The starting design is a helical minibinder of 70 residues, modelled with its first and fifth helices lying against the regulatory protein RecX from Chlorobium phaeobacteroides.

Target sequence: MADTDDKKAFDLAIRLLGEREHSRKEIITKLERRKFSEAAIDKTLERLDQLGLIDDRSFAEHFVGSRSRKKPSGKYKLRYELFQKGISETIIDEILSDYDSSAHCLDAAMKKFPFLKGDDHYKRKKLYAFLANRGFDSHSIRETLDQIFRS

Starting design: MDKRAERFFRVLVKQAELTGSQRALERVEEFKEAYVRYIDDPDADLEELARDYGLTDEQVEMLRNFKRDR

Folding the sequences together gives this model.
């Protein structure tokens, strides 16, 4: 029955949110995987909004903060990942406008540098590739490498 | 208290309400009060709170991040 299906969808959403914060898209995707109807999903999201139990800006701020502590990443990678989580371009732009790419780039480099081997030329090339893969822009990378490998 | 922590506790209250158990609601309130004491104590460790309230490793890491991020 529709009421039972609606209740099950809402119950699952509440259980998911009890485990961790989710973006709106993450909730939709997980309910779709459980084969809930579009109507049940829409009603669930409306209830979550009314109760103040989801907040994509809060999710995105936390995602960037958590990523910066665990695996510092550049704006290119953060933007891609937030977009995949369904975060709007407006929110992404606002959150990343204050993101200190140079500081995080240096942090990532300092964590990697002790494990690099070879002469300075080889280490510099490897570190550049590593930081580019983390999504840092070329300016932040070069500034970081100049600090680490100053003459 | 961090807005994310407030939202988390609202989720737990809703979860308890869905069970229909008044005891479950009381447990959530006890947990919330204990968490407030944890965040106000610079030397506090989350392990006792996690043990007392049966927190998952994911919940423990989330609550630790709420305190760290404030």
């Amino acid at each position: 029955m529709a009421d039972t299906d609606d209740k099950k969808a809402f119950d699952l959403a509440i259980r998911l949110l009890g485990e961790r914060e989710h973006s709106r898209k993450e909730i939709i995707t997980k309910l779709e995987r459980r084969k809930f109807s579009e109507a049940a999903i829409d009603k669930t999201l409306e209830r979550l909004d009314q109760l103040g139990l989801i907040d994509d800006r809060s999710f995105a701020e936390h995602f960037v903060g958590s990523r910066s502590r665990k695996k510092p990443s550049g704006k290119y990678k953060l933007r891609y990942e937030l977009f995949q989580k369904g975060i709007s371009e407006t929110i992404i732009d606002e959150i990343l406008s204050d993101y200190d790419s140079s500081a995080h780039c240096l942090d990532a480099a300092m964590k990697k540098f002790p494990f690099l081997k070879g002469d300075d030329h080889y280490k510099r090339k490897k570190l550049y590739a590593f930081l580019a893969n983390r999504g840092f822009d070329s300016h932040s990378i070069r500034e970081t490498l100049d600090q680490i490998f100053r003459s | 208290m961090d807005k994310r922590a407030e939202r988390f506790f609202r989720v737990l209250v809703k979860q308890a309400e869905l069970t229909g158990s008044q005891r479950a609601l009381e447990r959530v309130e006890e947990f919330k009060e204990a968490y407030v004491r944890y965040i106000d104590d610079p030397d506090a460790d989350l392990e006792e709170l996690a043990r007392d309230y049966g927190l998952t490793d994911e919940q423990v890491e989330m609550l630790r991040n709420f305190k760290r991020d404030r």

On binder helix 1, Arg7 forms salt bridges with target Glu21 and Asp55, while Val11, Lys14, Gln15 and Leu18 cover a hydrophobic patch made of target Phe10, Ile14, Leu17 and Leu53. Helix 5 reaches target Gly18, Arg20 and Arg69. Every structure here is computed, and every verdict on binding is a prediction drawn from a modelled interface, with nothing measured. Each design is made from, and compared with, the best so far, called the template.

## Design 1: position 69

What does aspartate 69 to asparagine, on helix 5, do to target engagement?

Result: Predicted engagement weakens, and the template stays. The neutral amide gives up the salt bridge to target Arg69, and binder Glu58 also loses its bridge to target Arg20. The missing charge pairs are a plausible cause.

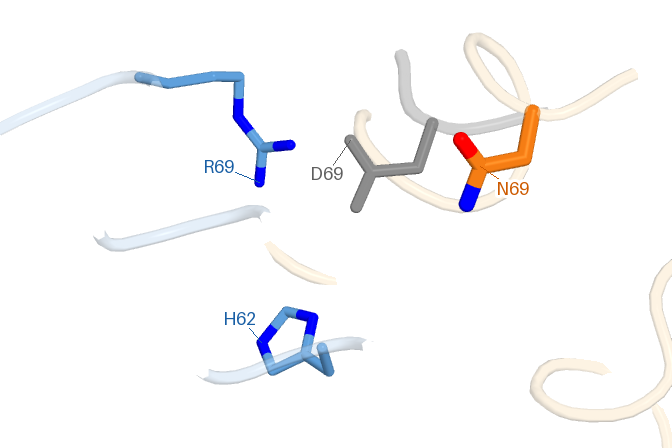
Aspartate 69 to asparagine near target His62 and Arg69, with the old side chain gray, the new one orange and target residues blue. The close-ups each come from a single predicted structure, whose polar contacts are dashed; a bond that most other predictions lack is treated as absent in the text.

## Design 2: positions 8, 21, 61 and 69

Would phenylalanine 8 to glutamine, serine 21 to asparagine, glutamate 61 to serine and aspartate 69 to asparagine improve our hit?

Result: No, a large predicted setback, with no reliable placement on the target. In the template, Phe8 rests on target Gly18 and Asp69 pairs with target Arg69, while Glu61 grazes target Lys70 and loop residue Ser21 has no lasting contact. The blame cannot be divided.

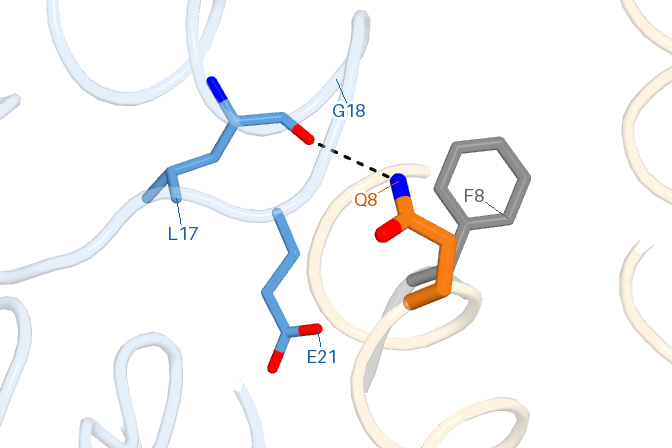
Phenylalanine 8 to glutamine, with target Leu17, Gly18 and Glu21.

## Design 3: position 7

Can you tell me whether arginine 7 to methionine, on helix 1, improves affinity?

Result: No, predicted affinity drops sharply, and the binder finds no convincing seat. Arg7 bridges target Glu21 and Asp55, hydrogen-bonds to target Ser58 and lies against target Leu53. Methionine is long but uncharged, which suggests that the polar head is what anchors the helix.

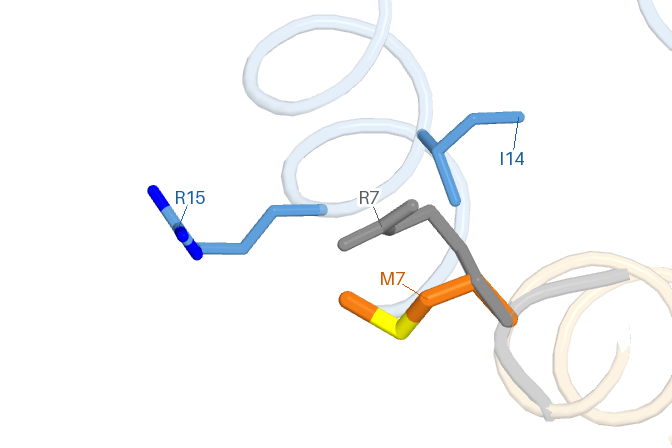
Arginine 7 to methionine, with the old binder overlaid on the new pose near target Ile14 and Arg15.

## Design 4: positions 14 and 69

How would you describe the impact of lysine 14 to valine, on helix 1, with aspartate 69 to asparagine?

Result: Strongly positive, by prediction, and this becomes the template. Valine touches target Phe10 and Ile14, as lysine does, Asn69 has no steady partner, and binder Arg7 adds a hydrogen bond to the backbone of target Gly52. Since Asn69 alone fares worse, the gain points to Val14, probably because it covers a hydrophobic patch without bringing a charge along.

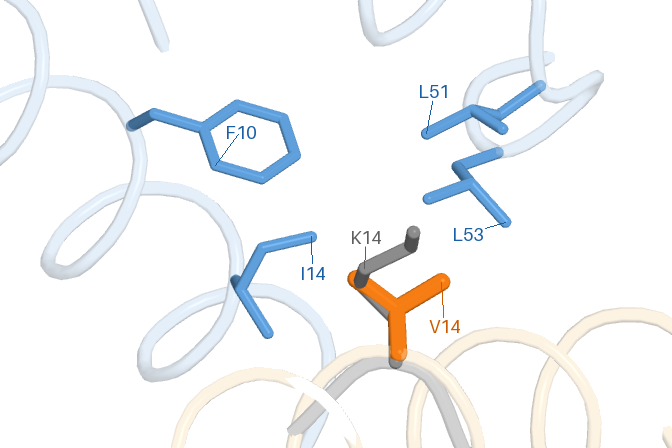
Lysine 14 to valine, with target Phe10, Ile14, Leu51 and Leu53.

## Design 5: positions 7, 11, 15 and 65

What do you predict for arginine 7 to lysine, valine 11 to alanine, glutamine 15 to lysine and asparagine 65 to aspartate?

Result: Much weaker predicted engagement. Lys7 keeps only the contact with target Leu53, Ala11 no longer reaches that leucine, and Lys15 brings positive charge near target Arg15. New salt bridges from Asp65 to target Arg69 and from Glu61 to target Lys70 do not compensate. Charge alone apparently cannot reproduce arginine's network.

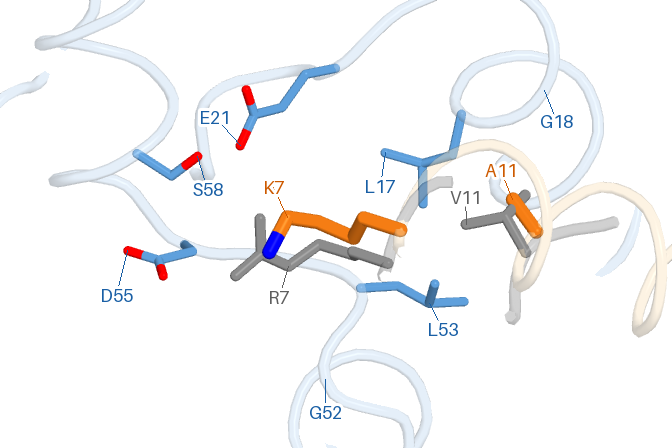
Arginine 7 to lysine and valine 11 to alanine, with target Leu17, Glu21, Leu53 and Asp55.

## Design 6: positions 8 and 22

Would we gain by taking phenylalanine 8 to glutamine, on helix 1, and glutamine 22 to lysine, on helix 2?

Result: No, a predicted setback. Gln8 trades the ring's contact with target Gly18 for hydrogen bonds to the backbone of target Leu17 and Gly18, while position 22 stays off the interface. Binder Arg7 and Gln59 lose their own bonds to the target backbone, which may outweigh the new ones.

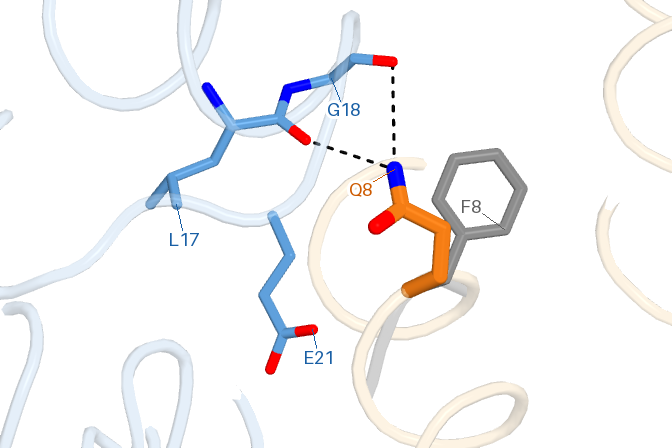
Phenylalanine 8 to glutamine beside target Leu17, Gly18 and Glu21.

## Design 7: positions 15 and 62

Could you say whether glutamine 15 to glycine, with methionine 62 to arginine on helix 5, raises affinity?

Result: No, predicted affinity is steady, so the template stays. Gly15 almost lets go of target Ile14. Arg62 leans on target Arg20, which methionine only brushes, and bonds to the backbone of target Leu17. Loss and gain may cancel.

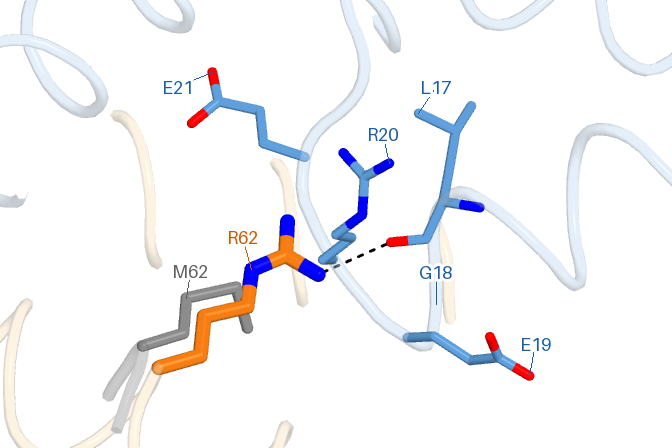
Methionine 62 to arginine, with target Leu17 through Glu21.

## Design 8: positions 8 and 18

What impact do phenylalanine 8 to tyrosine and leucine 18 to isoleucine, both on helix 1, have on binding?

Result: Negligible, as modelled, and neither is kept. The ring still rests on target Gly18, and Ile18 inherits leucine's contacts with target Phe10, Asp11 and Ile14. Similar side chains seem to do similar work here.

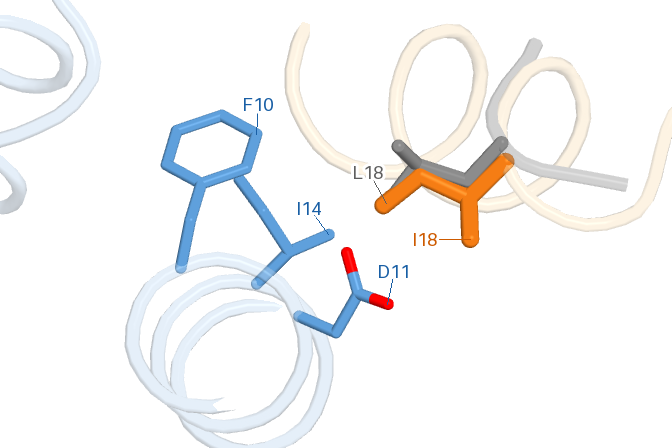
Leucine 18 to isoleucine, with target Phe10, Asp11 and Ile14.

## Design 9: positions 7 and 11

What follows for engagement from arginine 7 to leucine and valine 11 to tryptophan?

Result: Engagement is predicted to be far weaker, and the binder's position becomes uncertain. Leucine cannot form arginine's salt bridges, and tryptophan may be too bulky for valine's place against target Leu17 and Leu53. Design 3 suggests that losing Arg7 could be enough.

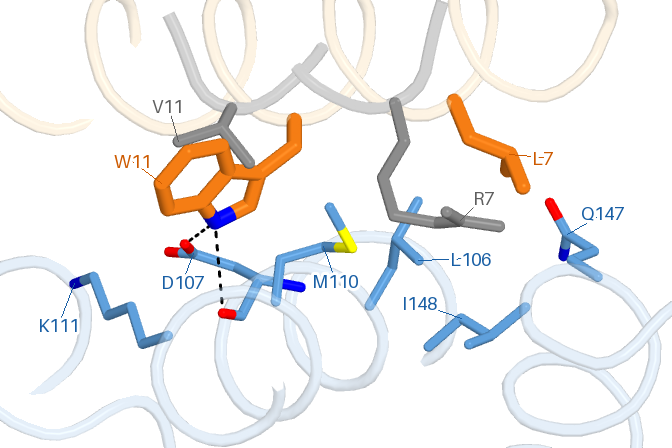
Arginine 7 to leucine and valine 11 to tryptophan, with the old binder overlaid on the new pose near target Leu106, Met110 and Ile148.

## Design 10: positions 7, 11, 18 and 58

Would arginine 7 to aspartate, valine 11 to arginine, leucine 18 to valine and glutamate 58 to lysine give a better hit?

Result: No, a severe predicted setback, without a dependable pose. In the template's arrangement, Asp7 would face acidic target Glu21 and Asp55, and Arg11 would put charge against target leucines. Either could hurt, though their effects cannot be separated from those of Val18 and Lys58.

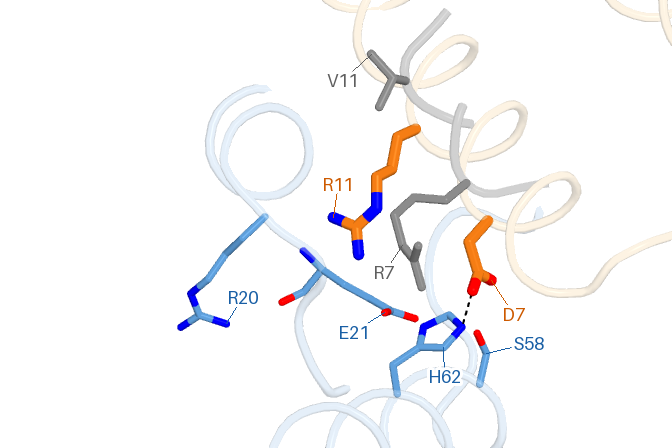
Arginine 7 to aspartate and valine 11 to arginine, with the old binder overlaid on the new pose near target Arg20, Glu21, Ser58 and His62.

## Design 11: positions 11, 59, 62 and 65

Does affinity improve with valine 11 to tryptophan, glutamine 59 to alanine, methionine 62 to histidine and asparagine 65 to lysine?

Result: No, predicted affinity falls steeply. Trp11 meets target Ile14, Leu17 and Gly18 but leaves Leu53, and Ala59 loses the bond to the backbone of target Gly18. His62 bonds to the backbone of target Leu17, and Lys65 pairs with target Glu19. The binder shifts, perhaps to accommodate tryptophan, so new contacts come at the expense of old ones.

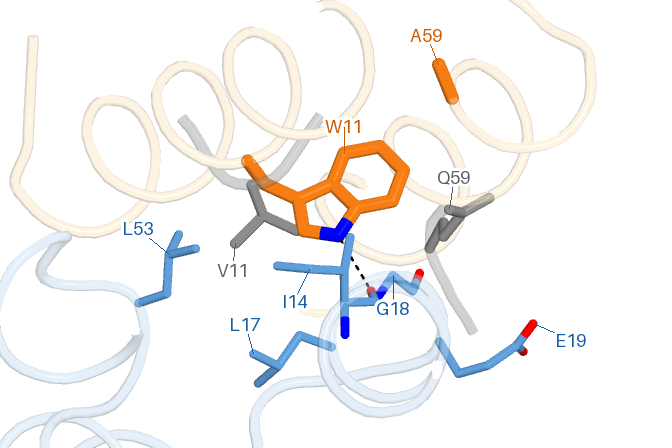
Valine 11 to tryptophan and glutamine 59 to alanine, with target Ile14, Leu17, Gly18 and Leu53.

## Design 12: positions 16, 22, 33 and 61

How would you rate alanine 16 to leucine, glutamine 22 to lysine, glutamate 33 to lysine and glutamate 61 to serine, on helices 1, 2, 3 and 5?

Result: Positive for predicted binding, and all four enter the template. None of these positions holds a lasting target contact before or after, so the effect is presumably indirect. Elsewhere, binder Glu58 gains a salt bridge to target Arg15, Met62 settles on target Gly18, and Arg68 no longer sits near the like charge of target Arg69.

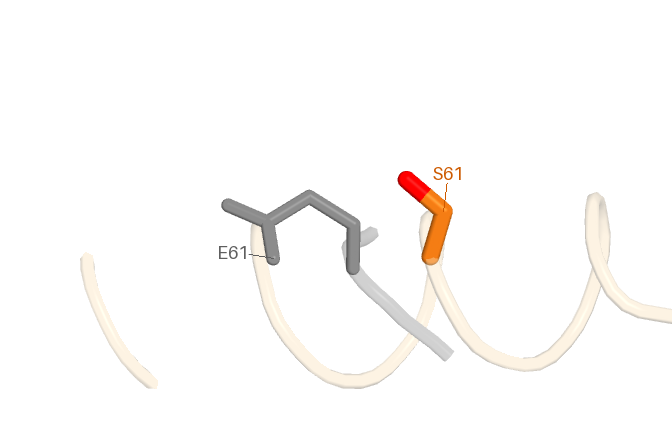
Glutamate 61 to serine, with the old binder overlaid on the new pose and no target residue close enough to draw.

## Design 13: positions 7, 14, 58 and 62

What do you expect from arginine 7 to isoleucine, valine 14 to tyrosine, glutamate 58 to phenylalanine and methionine 62 to tyrosine?

Result: Far weaker computed engagement, with no trustworthy placement. The side chains that bridge to target Glu21, Asp55 and Arg15 are gone, and rings replace those resting on target Phe10, Ile14 and Gly18. Added hydrophobic bulk seems no substitute for the charge pairs.

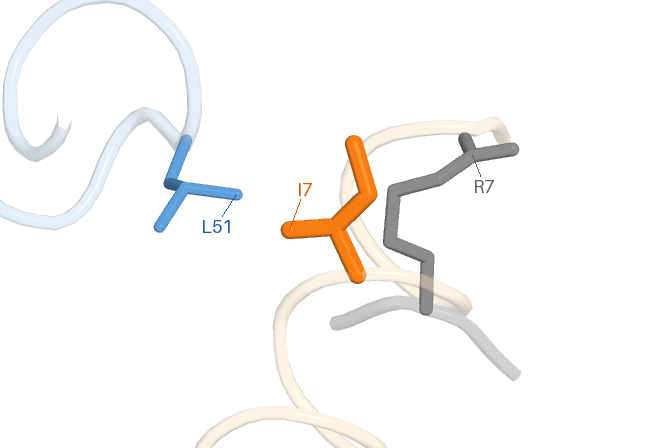
Arginine 7 to isoleucine, with the old binder overlaid on the new pose near target Leu51.

## Design 14: position 62

Would methionine 62 to phenylalanine improve on the template?

Result: No, it is predicted to be a lateral change, and methionine stays. The ring extends the contact from target Gly18 to Arg15 and Glu19, but binder Val11 loses touch with target Leu53, possibly an even trade.

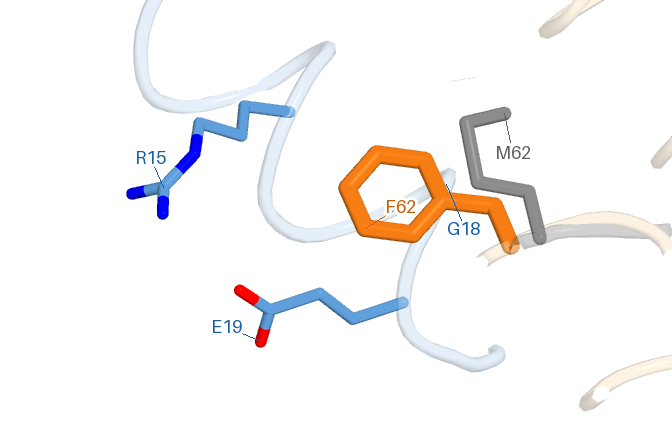
Methionine 62 to phenylalanine, with target Arg15, Gly18 and Glu19.

## Design 15: position 8

Can anyone tell me whether phenylalanine 8 to asparagine improves affinity?

Result: Yes, predicted affinity improves slightly, and this becomes the template. Asn8 gives up the contact with target Gly18 and finds no steady partner. Instead, binder Phe66 rests on that glycine, while Asn65 bonds to its backbone and touches target Glu19. Removing the ring may let helix 5 settle there, though glutamine in Design 6 brings no such gain.

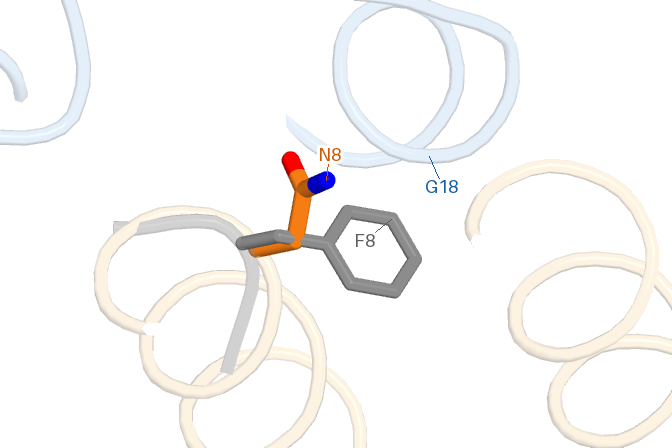
Phenylalanine 8 to asparagine, with target Gly18.

## Design 16: positions 11 and 65

How do valine 11 to alanine and asparagine 65 to aspartate affect binding?

Result: The predicted impact is slightly negative. Ala11 keeps target Leu17 but loses Leu53. Asp65 drops the bond to the backbone of target Gly18 and only skims target Glu19, whose like charge may repel it. Either replacement could be responsible.

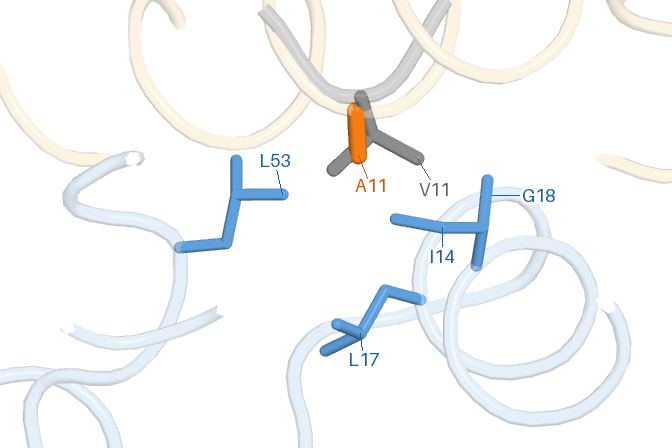
Valine 11 to alanine, with target Ile14, Leu17, Gly18 and Leu53.

## Design 17: positions 58 and 62

What is the consequence for engagement of glutamate 58 to glutamine and methionine 62 to asparagine?

Result: Essentially no predicted change, and the template stays. Gln58 loses the salt bridge to target Arg15. Asn62 bonds to the backbone of target Gly18 and lies against it and target Glu19, seemingly taking over contacts that binder Asn65 and Phe66 now lose.

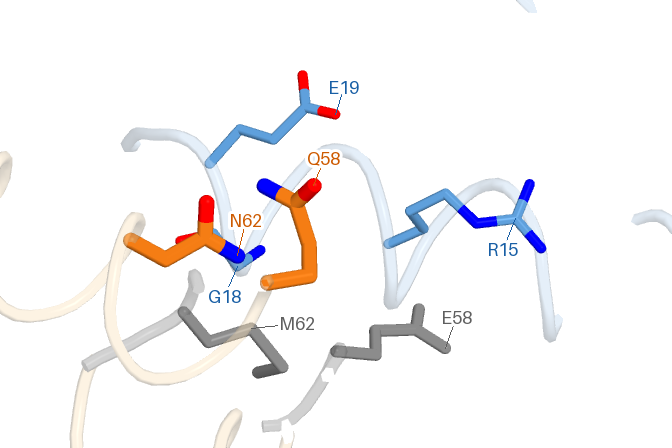
Methionine 62 to asparagine and glutamate 58 to glutamine, with target Arg15, Gly18 and Glu19.

## Design 18: positions 10 and 58

Would arginine 10 to tyrosine, on helix 1, with glutamate 58 to tryptophan advance our hit?

Result: No, a large predicted setback, leaving no credible pose. In the template, Arg10 bonds to the backbone of target Leu51 and Gly52, and Glu58 pairs with target Arg15. Design 17 tolerates losing that pair, so the missing arginine or the new bulk is the likelier cause.

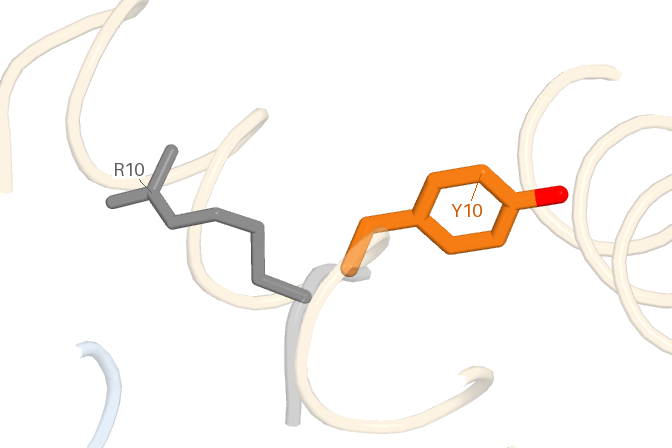
Arginine 10 to tyrosine, with the old binder overlaid on the new pose and no target residue close enough to draw.

## What RecX wants from a binder

The best overall is Design 15, predicted to bind far better than the start, with a confidently modelled interface. It carries the replacements Asn8, Val14, Leu16, Lys22, Lys33, Ser61 and Asn69.

Final design: MDKRAERNFRVLVVQLELTGSKRALERVEEFKKAYVRYIDDPDADLEELARDYGLTDEQVSMLRNFKRNR

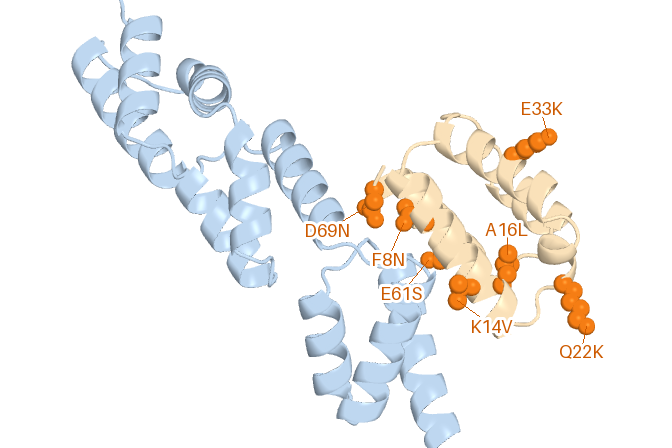
The final complex, with the target pale blue, the binder pale orange and side chains that differ from the start as orange spheres.

The predictions favor a binder anchored by helix 1, with arginine at position 7 reaching target Glu21, Asp55 and Ser58. Every design that replaces it fares far worse, although only methionine is tested alone. Arg10, against the backbone of target Leu51 and Gly52, also looks worth keeping.

Over target Phe10, Ile14, Leu17 and Leu53, they favor medium-sized aliphatic side chains: valine at 11, leucine or perhaps isoleucine at 18, and especially valine in place of lysine at 14. Helix 5 is more permissive, accepting varied side chains at 62 near target Gly18 and Glu19, while asparagine at 8 on helix 1 gives a slight edge.

The predictions argue against exchanging helix 1's interface arginines for hydrophobic residues and, on evidence from combined replacements only, against shrinking, enlarging or charging position 11. Extra hydrogen bonds or salt bridges elsewhere do not appear to repay disturbing that core.